# Designing an antibody Fv against TdcF

The target is the TdcF protein from Enterococcus: MAIYTDTKIAQGPFLFISGQTPSQDGATPEDPQEQTTIVLKKIEQLLSANQLSWSSVVKMTVFLTDAAYLAAVRTAFTTILAENKPAMSLVIVAGLVAPEFKVEIDAQATLA

The starting Fv, numbered sequentially along each chain: VH: QVQLQESGPGLVKPSETLSLTCTVSGFSLRSYFDHWVRQAPGKGLEWLGVIYSSGGTYYNTPFTSRLTISVDTSKNQFSLKLSSVTAADTAVYYCARGEKKAIEHWGQGTLVTVSS VL: EIVLTQSPDFQSVTPKEKVTITCRASQSVFIRLHWYQQKPDQSPKLLIKHASTLESGIPSRFSGSGSGTDFTLTINSLEAEDAATYYCQQNIGWPTTFGQGTKLEIK

Modelled complex:
């Protein structure tokens, strides 16, 4: 099942969320699904700190270091975002800022 | 629709802990903010705090040392504990849920009187 | 800690007239300003969210406007059932706050 929508119309004001890494309390799990869960929960915390939720998210960009992680990433998205489907770019990159990072995600949300 | 109902003692002695529970029923989105709001007799609404569906809490500044909001997901309940109460804590206490960027659902309120 | 100041505190109003209530924020809340109605001995009820969006089931005589720091709730052609206290609320960040309330009574 698709975890994104082709288009999403939104009005401002907007909240821009910087890319979140899979590090938590100085540790990064090996499993790419656990890494994705950490990243998404960090984004959710930033949303809730601004009194927003997953329904507020318009666009996300997902950075992966290996295509083998796609299934794990889709599972984490389905579990955490449920029926919420942002517009999305999902791309394979040569690397992230630390060699143990397998995923990083940024987001853009609307206050409206 | 989401429905909320407050429960707990209507009378609490000074210096003791006020403890209330909100039972939530009906359809619920997966992301929500569960609030406690109170209203002293003849006064306006005073926001106390909130617990987000994934567990984060935010408390109003005057209450940070006395207030605890917690959840029991197995019972679809969230709770308020306010320690060291005085007569100034006498109020109607509302539980409420925000699902769509405001506070859309409110309980009926329960009066708690702090008296000897 | 964003303070919301409503005006007036109290207003005695005539049915069928237009009523305007204002809410001023101590700093910008963008459009994250909401209006609630509380009738005597009842829970608050959401009327308008995001300054101007009418909540489902609320009569069209209610409208809201504004952004930033200055907001208005308007009741066109007031009805007797609109006698209530009205509160604005901001939720741009924590803590969320309410205005002090505006009580409307029917003449």

Every structure and binding effect described here is a computed prediction, not a measurement.

## Around target Ser48 and Gln51

Problem. Are heavy-chain Phe33→Ile and Tyr58→Arg, with light-chain Gly93→Phe, worth making?

Solution. Probably not; binding is predicted to fall sharply. In the starting design, Phe33 rests against target Ser48, Gln51 and Leu52, Tyr58 hydrogen-bonds to target Gln45 and Ser48, and the Gly93 backbone bonds to target Gln51. The candidate has no reliable modelled pose, so no single mutation can be blamed. The starting design remains the parent sequence, the best so far, on which each new candidate is built.

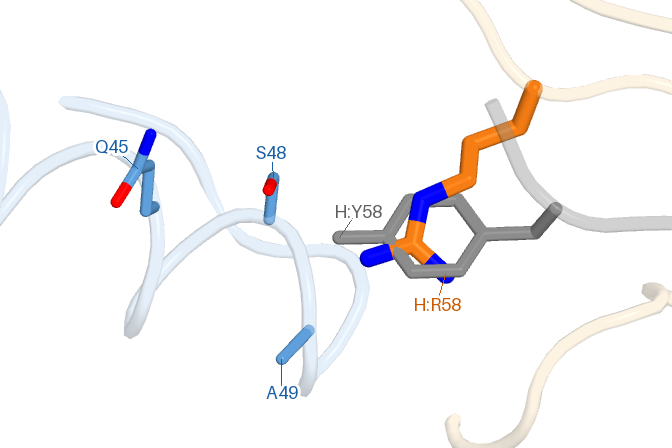
Heavy-chain Tyr58→Arg near target Gln45, Ser48 and Ala49, with the old side chain gray, the new orange and target residues blue. Each close-up shows one of several predicted models, with close polar atoms joined by dashes; only those that persist from model to model count as bonds in the text.

Problem. Tag the candidate with light-chain Arg32→Trp and Asn91→Tyr as better, worse or a tie.

Solution. Worse, by a large predicted margin. In the parent sequence, Arg32 hydrogen-bonds to the target Gln51 backbone and lies against target Leu111, while Asn91 touches Gln51. The candidate cannot be placed with confidence. Two bulky rings may crowd this polar spot.

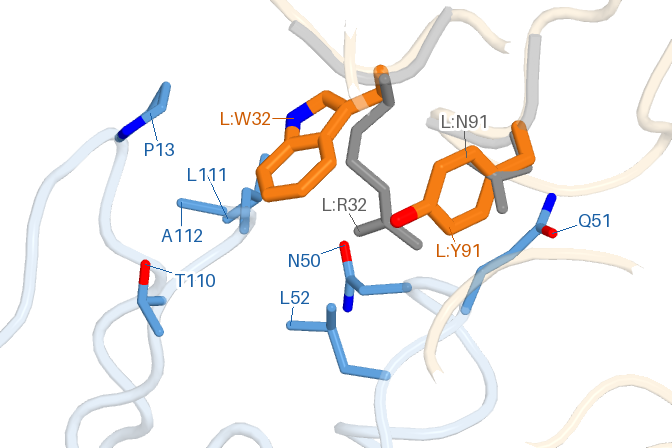
Light-chain Arg32→Trp and Asn91→Tyr, overlaid on the earlier design's pose, near target Gln51 and Leu111.

Problem. Could heavy-chain Ser31→Asp, with light-chain Arg32→Ser and Gly93→Tyr, boost binding?

Solution. No, predicted binding drops steeply. Ser31 only grazes target Glu44, Ser53 and Trp54, whereas Arg32 and Gly93 both bond to target Gln51. No dependable pose emerges, but serine lacks arginine's reach, and tyrosine may not suit a loop shaped around glycine.

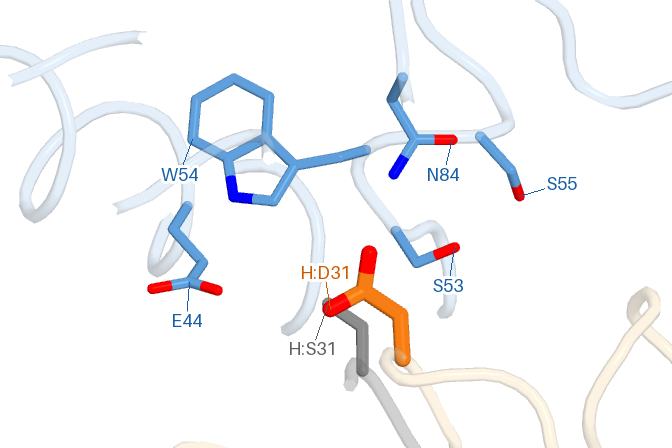
Heavy-chain Ser31→Asp near target Glu44, Ser53 and Trp54.

Problem. Do heavy-chain Leu29→Lys and light-chain Thr96→Gln make a weaker binder?

Solution. Not weaker, just about equivalent in the prediction. Position 29 brushes target Glu83 either way. The longer Gln96 turns a marginal contact with target Gln51 into packing and a hydrogen bond. Other bonds appear too, but heavy-chain Arg30 releases target Thr79 and Ala82, so gains and losses may cancel. Neither mutation is kept.

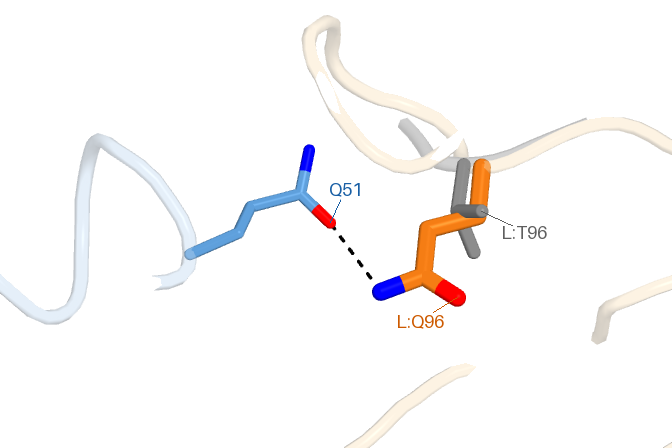
Light-chain Thr96→Gln beside target Gln51.

## The heavy-chain loops and their neighbours

Problem. True or false: heavy-chain Tyr58→Ile and Lys101→Gly would boost affinity.

Solution. False; predicted affinity stays roughly level. Tyr58's bonds to target Gln45 and Ser48 vanish, as do Lys101's packing and its bonds to the backbone of target Thr110 and Ala112. Heavy-chain Ser54 replaces heavy-chain Tyr52 against target Glu44 and bonds to Ser48. The lost contacts therefore seem dispensable or replaceable. The parent sequence stays.

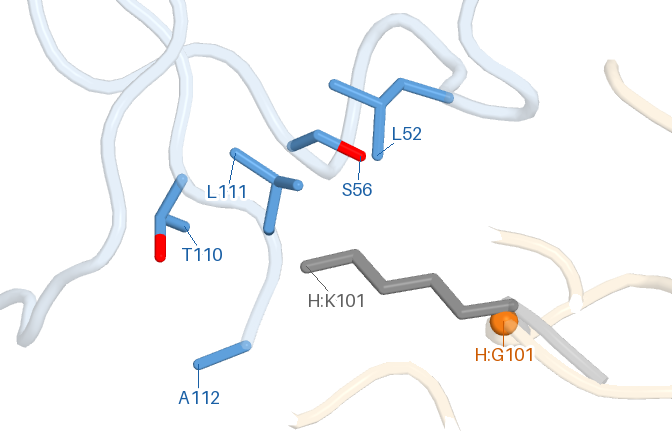
Heavy-chain Lys101→Gly near target Ser56, Thr110 and Ala112.

Problem. Are heavy-chain Leu29→Ser, Ser31→Asp and Tyr58→Thr worth making?

Solution. Probably, yes. A gain in binding is predicted. Asp31 settles against target Ser53, despite the like charge of target Glu44 nearby. Ser29 and Thr58 make no lasting contact. As in the previous candidate lacking Tyr58, heavy-chain Ser54 engages target Glu44 and Ser48. That shift accompanied a tie there, so it may not explain this gain, and no mutation earns sole credit. All three enter the parent sequence.

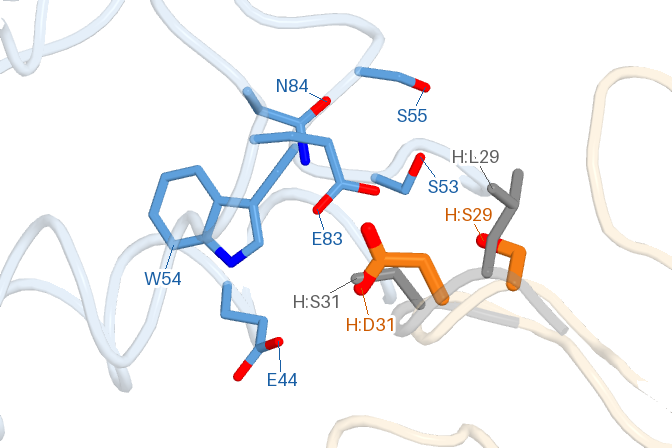
Heavy-chain Ser31→Asp and Leu29→Ser near target Glu44, Ser53 and Glu83.

Problem. Better, worse or a tie: heavy-chain Gly55→Asp with light-chain Arg32→Glu and Ile92→Leu?

Solution. Far worse, as predicted. In the parent sequence, Gly55 skims target Gln45, Ile92 leans on target Leu111, and Arg32 bonds to the backbone of target Gln51 and Leu111. The candidate has no trustworthy pose. Glutamate's side chain cannot donate hydrogen bonds to backbone carbonyls, which may contribute.

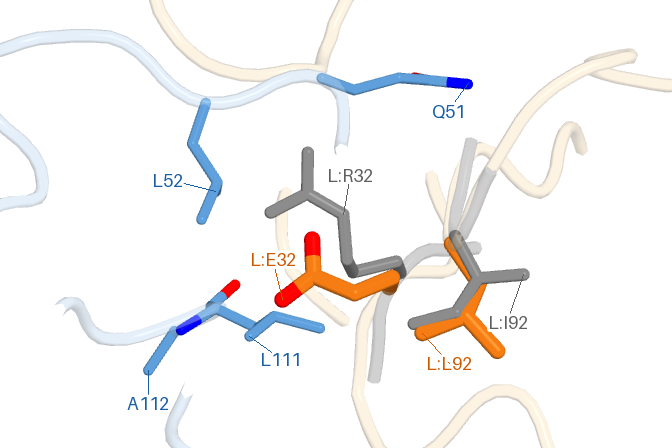
Light-chain Arg32→Glu and Ile92→Leu near target Gln51 and Leu111.

Problem. Could heavy-chain Gly98→Arg and Ile103→Leu strengthen binding?

Solution. Yes, a large boost is predicted. Gly98 has no stable contact, but Arg98 hydrogen-bonds to both the backbone and side chain of target Gln51. Position 103 makes no steady contact before or after. Arginine's length and multiple donors are thus the likelier cause, though the mutations are not tested separately. Both join the parent sequence.

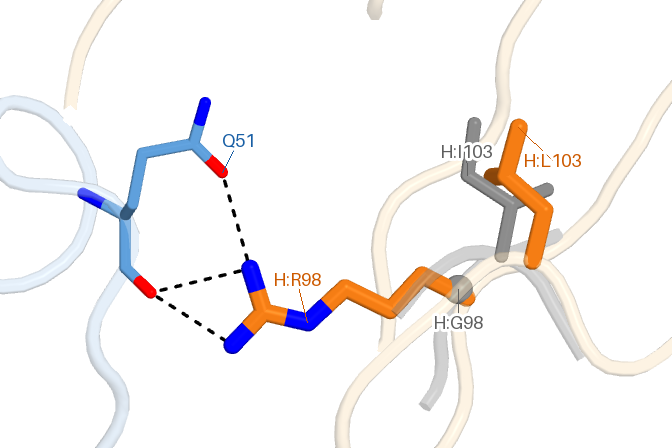
Heavy-chain Gly98→Arg and Ile103→Leu, with target Gln51.

## Target Leu111 and the light-chain loops

Problem. Do light-chain Arg32→Glu and His50→Leu weaken the binder?

Solution. Yes, it is predicted to be much weaker. In the current parent sequence, Arg32 bonds to the target Leu111 backbone, while His50 scarcely reaches target Leu111 and Ala112. The candidate's pose is uncertain. Both Glu32 candidates fare badly, suggesting that an acid is unwelcome here.

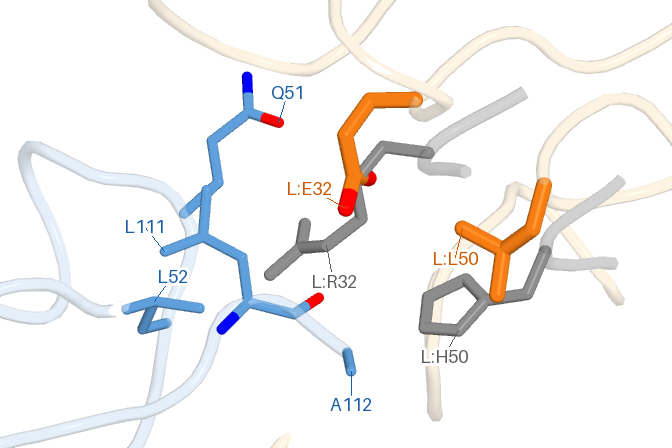
Light-chain Arg32→Glu and His50→Leu near target Leu111 and Ala112.

Problem. True or false: heavy-chain Arg98→Ser with light-chain Phe30→Ile would raise affinity.

Solution. False; computed affinity goes far down, and no convincing pose remains. Serine is probably too short to reproduce Arg98's bonds to target Gln51. Isoleucine also lacks the broad ring that Phe30 lays against target Pro13 and Leu111. Either loss could matter.

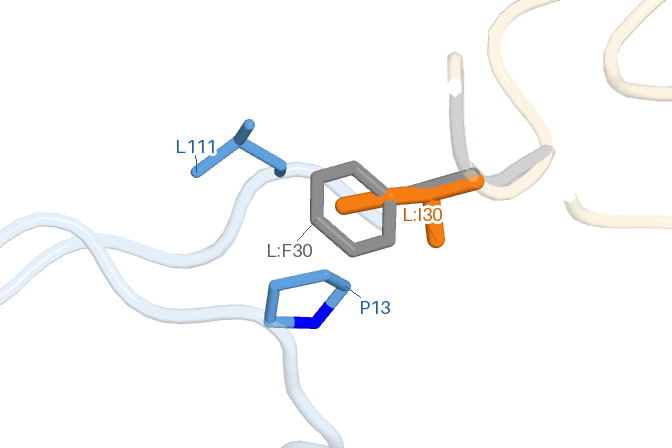
Light-chain Phe30→Ile, overlaid on the earlier design's pose, near target Pro13 and Leu111.

## The target's Ser48 helix and the surrounding rim

Problem. Is heavy-chain Tyr52→Trp, with light-chain His50→Trp and Ile92→Val, worth it?

Solution. Probably not; a large fall in binding is predicted. Where Tyr52 touches target Ser48, Trp52 also covers target Gln45 and Ala49 and bonds to Gln45. Trp50 rests on target Ala112. However, the smaller Val92 loosens against target Leu111, and heavy-chain Ser54 loses its bond to Ser48. Added bulk apparently does not repay these losses.

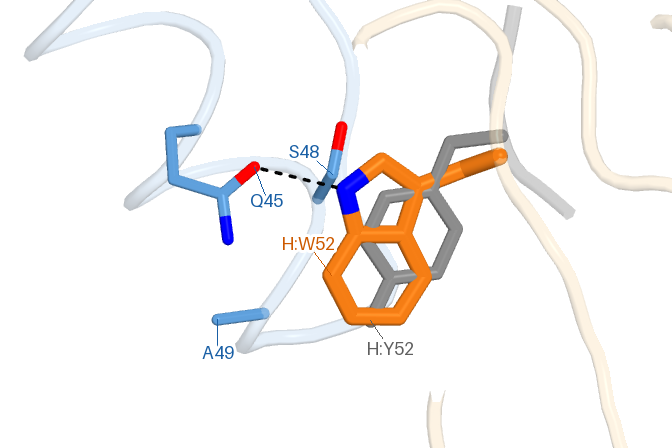
Heavy-chain Tyr52→Trp near target Gln45, Ser48 and Ala49.

Problem. Tag heavy-chain Ser54→Asn and Thr58→Val, with light-chain Gly93→Arg: better, worse or a tie.

Solution. Much worse in the prediction. Asn54 keeps the contacts with target Glu44 and Ser48, Arg93 keeps the backbone bond to target Gln51, and position 58 stays unengaged. Heavy-chain Arg98 loses its bond to the Gln51 side chain, a possible cause. Yet new bonds form elsewhere, so the contacts do not fully explain the drop.

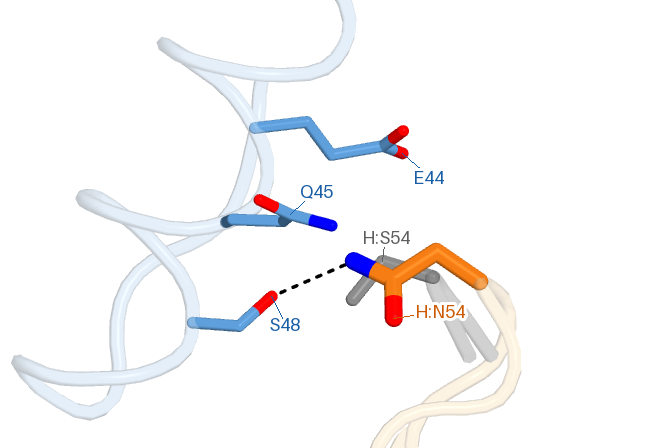
Heavy-chain Ser54→Asn near target Glu44, Gln45 and Ser48.

Problem. Could heavy-chain Arg30→Thr and light-chain Arg32→Lys boost binding?

Solution. No, binding is expected to decline greatly. Lys32 preserves the bond to the target Leu111 backbone and adds packing there. Thr30 loses Arg30's bond to the target Thr79 backbone and its contact with target Ala82. That is the visible loss, although the Lys29/Gln96 candidate loses the same contacts and ties, so the cause remains uncertain.

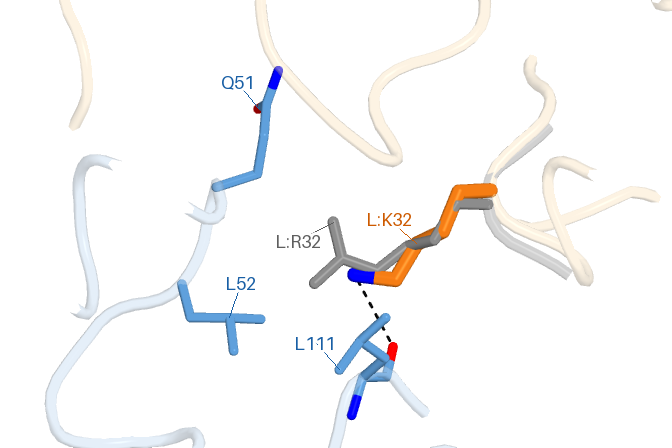
Light-chain Arg32→Lys near target Gln51, Leu52 and Leu111.

Problem. Would heavy-chain Asp31→Val and light-chain Asn91→His give a weaker binder?

Solution. Yes, a far weaker one is predicted. Asp31 sits against target Ser53, and Asn91 only brushes target Gln51. Valine removes the like charge near target Glu44, yet the candidate finds no reliable pose. A hydrophobic group may suit this polar patch poorly, or histidine may crowd Gln51.

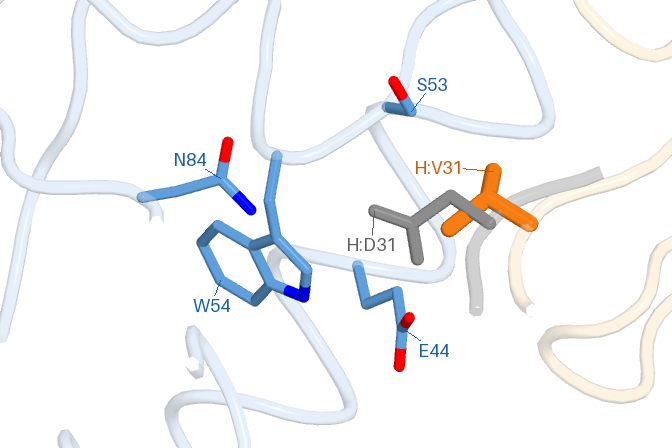
Heavy-chain Asp31→Val near target Glu44, Ser53 and Asn84.

Problem. True or false: heavy-chain Phe33→Asp and Ser54→Glu, with light-chain Trp94→Leu, would improve affinity.

Solution. False; modelled affinity falls steeply. Phe33 covers target Ser48 and Gln51, while Trp94 bonds to the Ser48 backbone and lies over target Ala49 and Gln51. Ser54 touches target Glu44 and bonds to Ser48. No secure pose is found, plausibly because both rings are gone and another acid approaches Glu44.

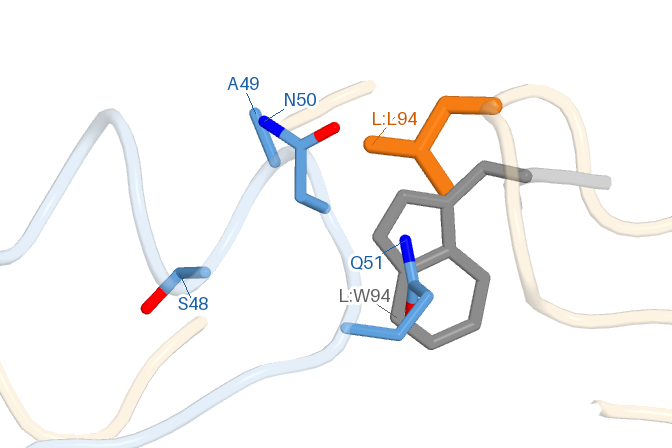
Light-chain Trp94→Leu near target Ser48, Ala49 and Gln51.

## The whole interface

The best design carries heavy-chain Leu29→Ser, Ser31→Asp, Tyr58→Thr, Gly98→Arg and Ile103→Leu, with the light chain unchanged. It is predicted to bind far better than the start, through a confidently modelled interface.

Its sequence: VH: QVQLQESGPGLVKPSETLSLTCTVSGFSSRDYFDHWVRQAPGKGLEWLGVIYSSGGTTYNTPFTSRLTISVDTSKNQFSLKLSSVTAADTAVYYCARREKKALEHWGQGTLVTVSS VL: EIVLTQSPDFQSVTPKEKVTITCRASQSVFIRLHWYQQKPDQSPKLLIKHASTLESGIPSRFSGSGSGTDFTLTINSLEAEDAATYYCQQNIGWPTTFGQGTKLEIK

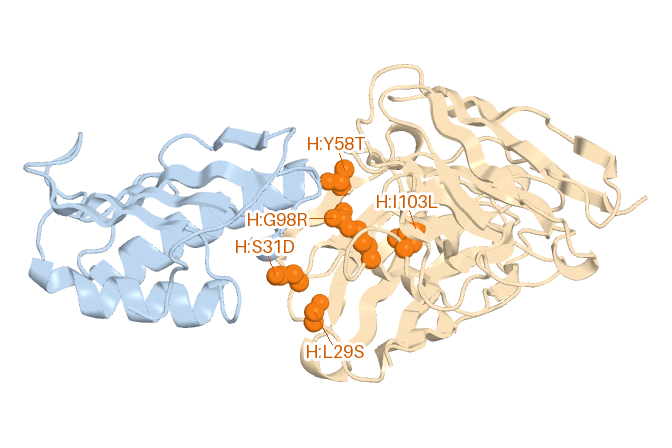
The final complex, with the target pale blue, the binder pale orange and side chains that differ from the start as orange spheres.

The predictions favor surrounding target Gln51 and Ser48. That means a long hydrogen-bond donor at heavy-chain Arg98, aromatic rings at heavy-chain Phe33 and Tyr52 and light-chain Trp94, and small residues at heavy-chain Ser54 and light-chain Gly93.

Around target Pro13 and Leu111, they favor hydrophobic light-chain Phe30 and Ile92, with light-chain Arg32 reaching the backbone. On the other flank, heavy-chain Arg30 reaches the target Thr79 backbone and polar heavy-chain Asp31 meets target Ser53. The starting contacts of heavy-chain Tyr58 and Lys101 appear expendable.

The predictions disfavor candidates that replace light-chain Arg32 or Gly93, shorten heavy-chain Arg98, strip the central rings, or add tryptophans at the rim. Because every candidate combines mutations, these warnings apply most firmly to the combinations tried.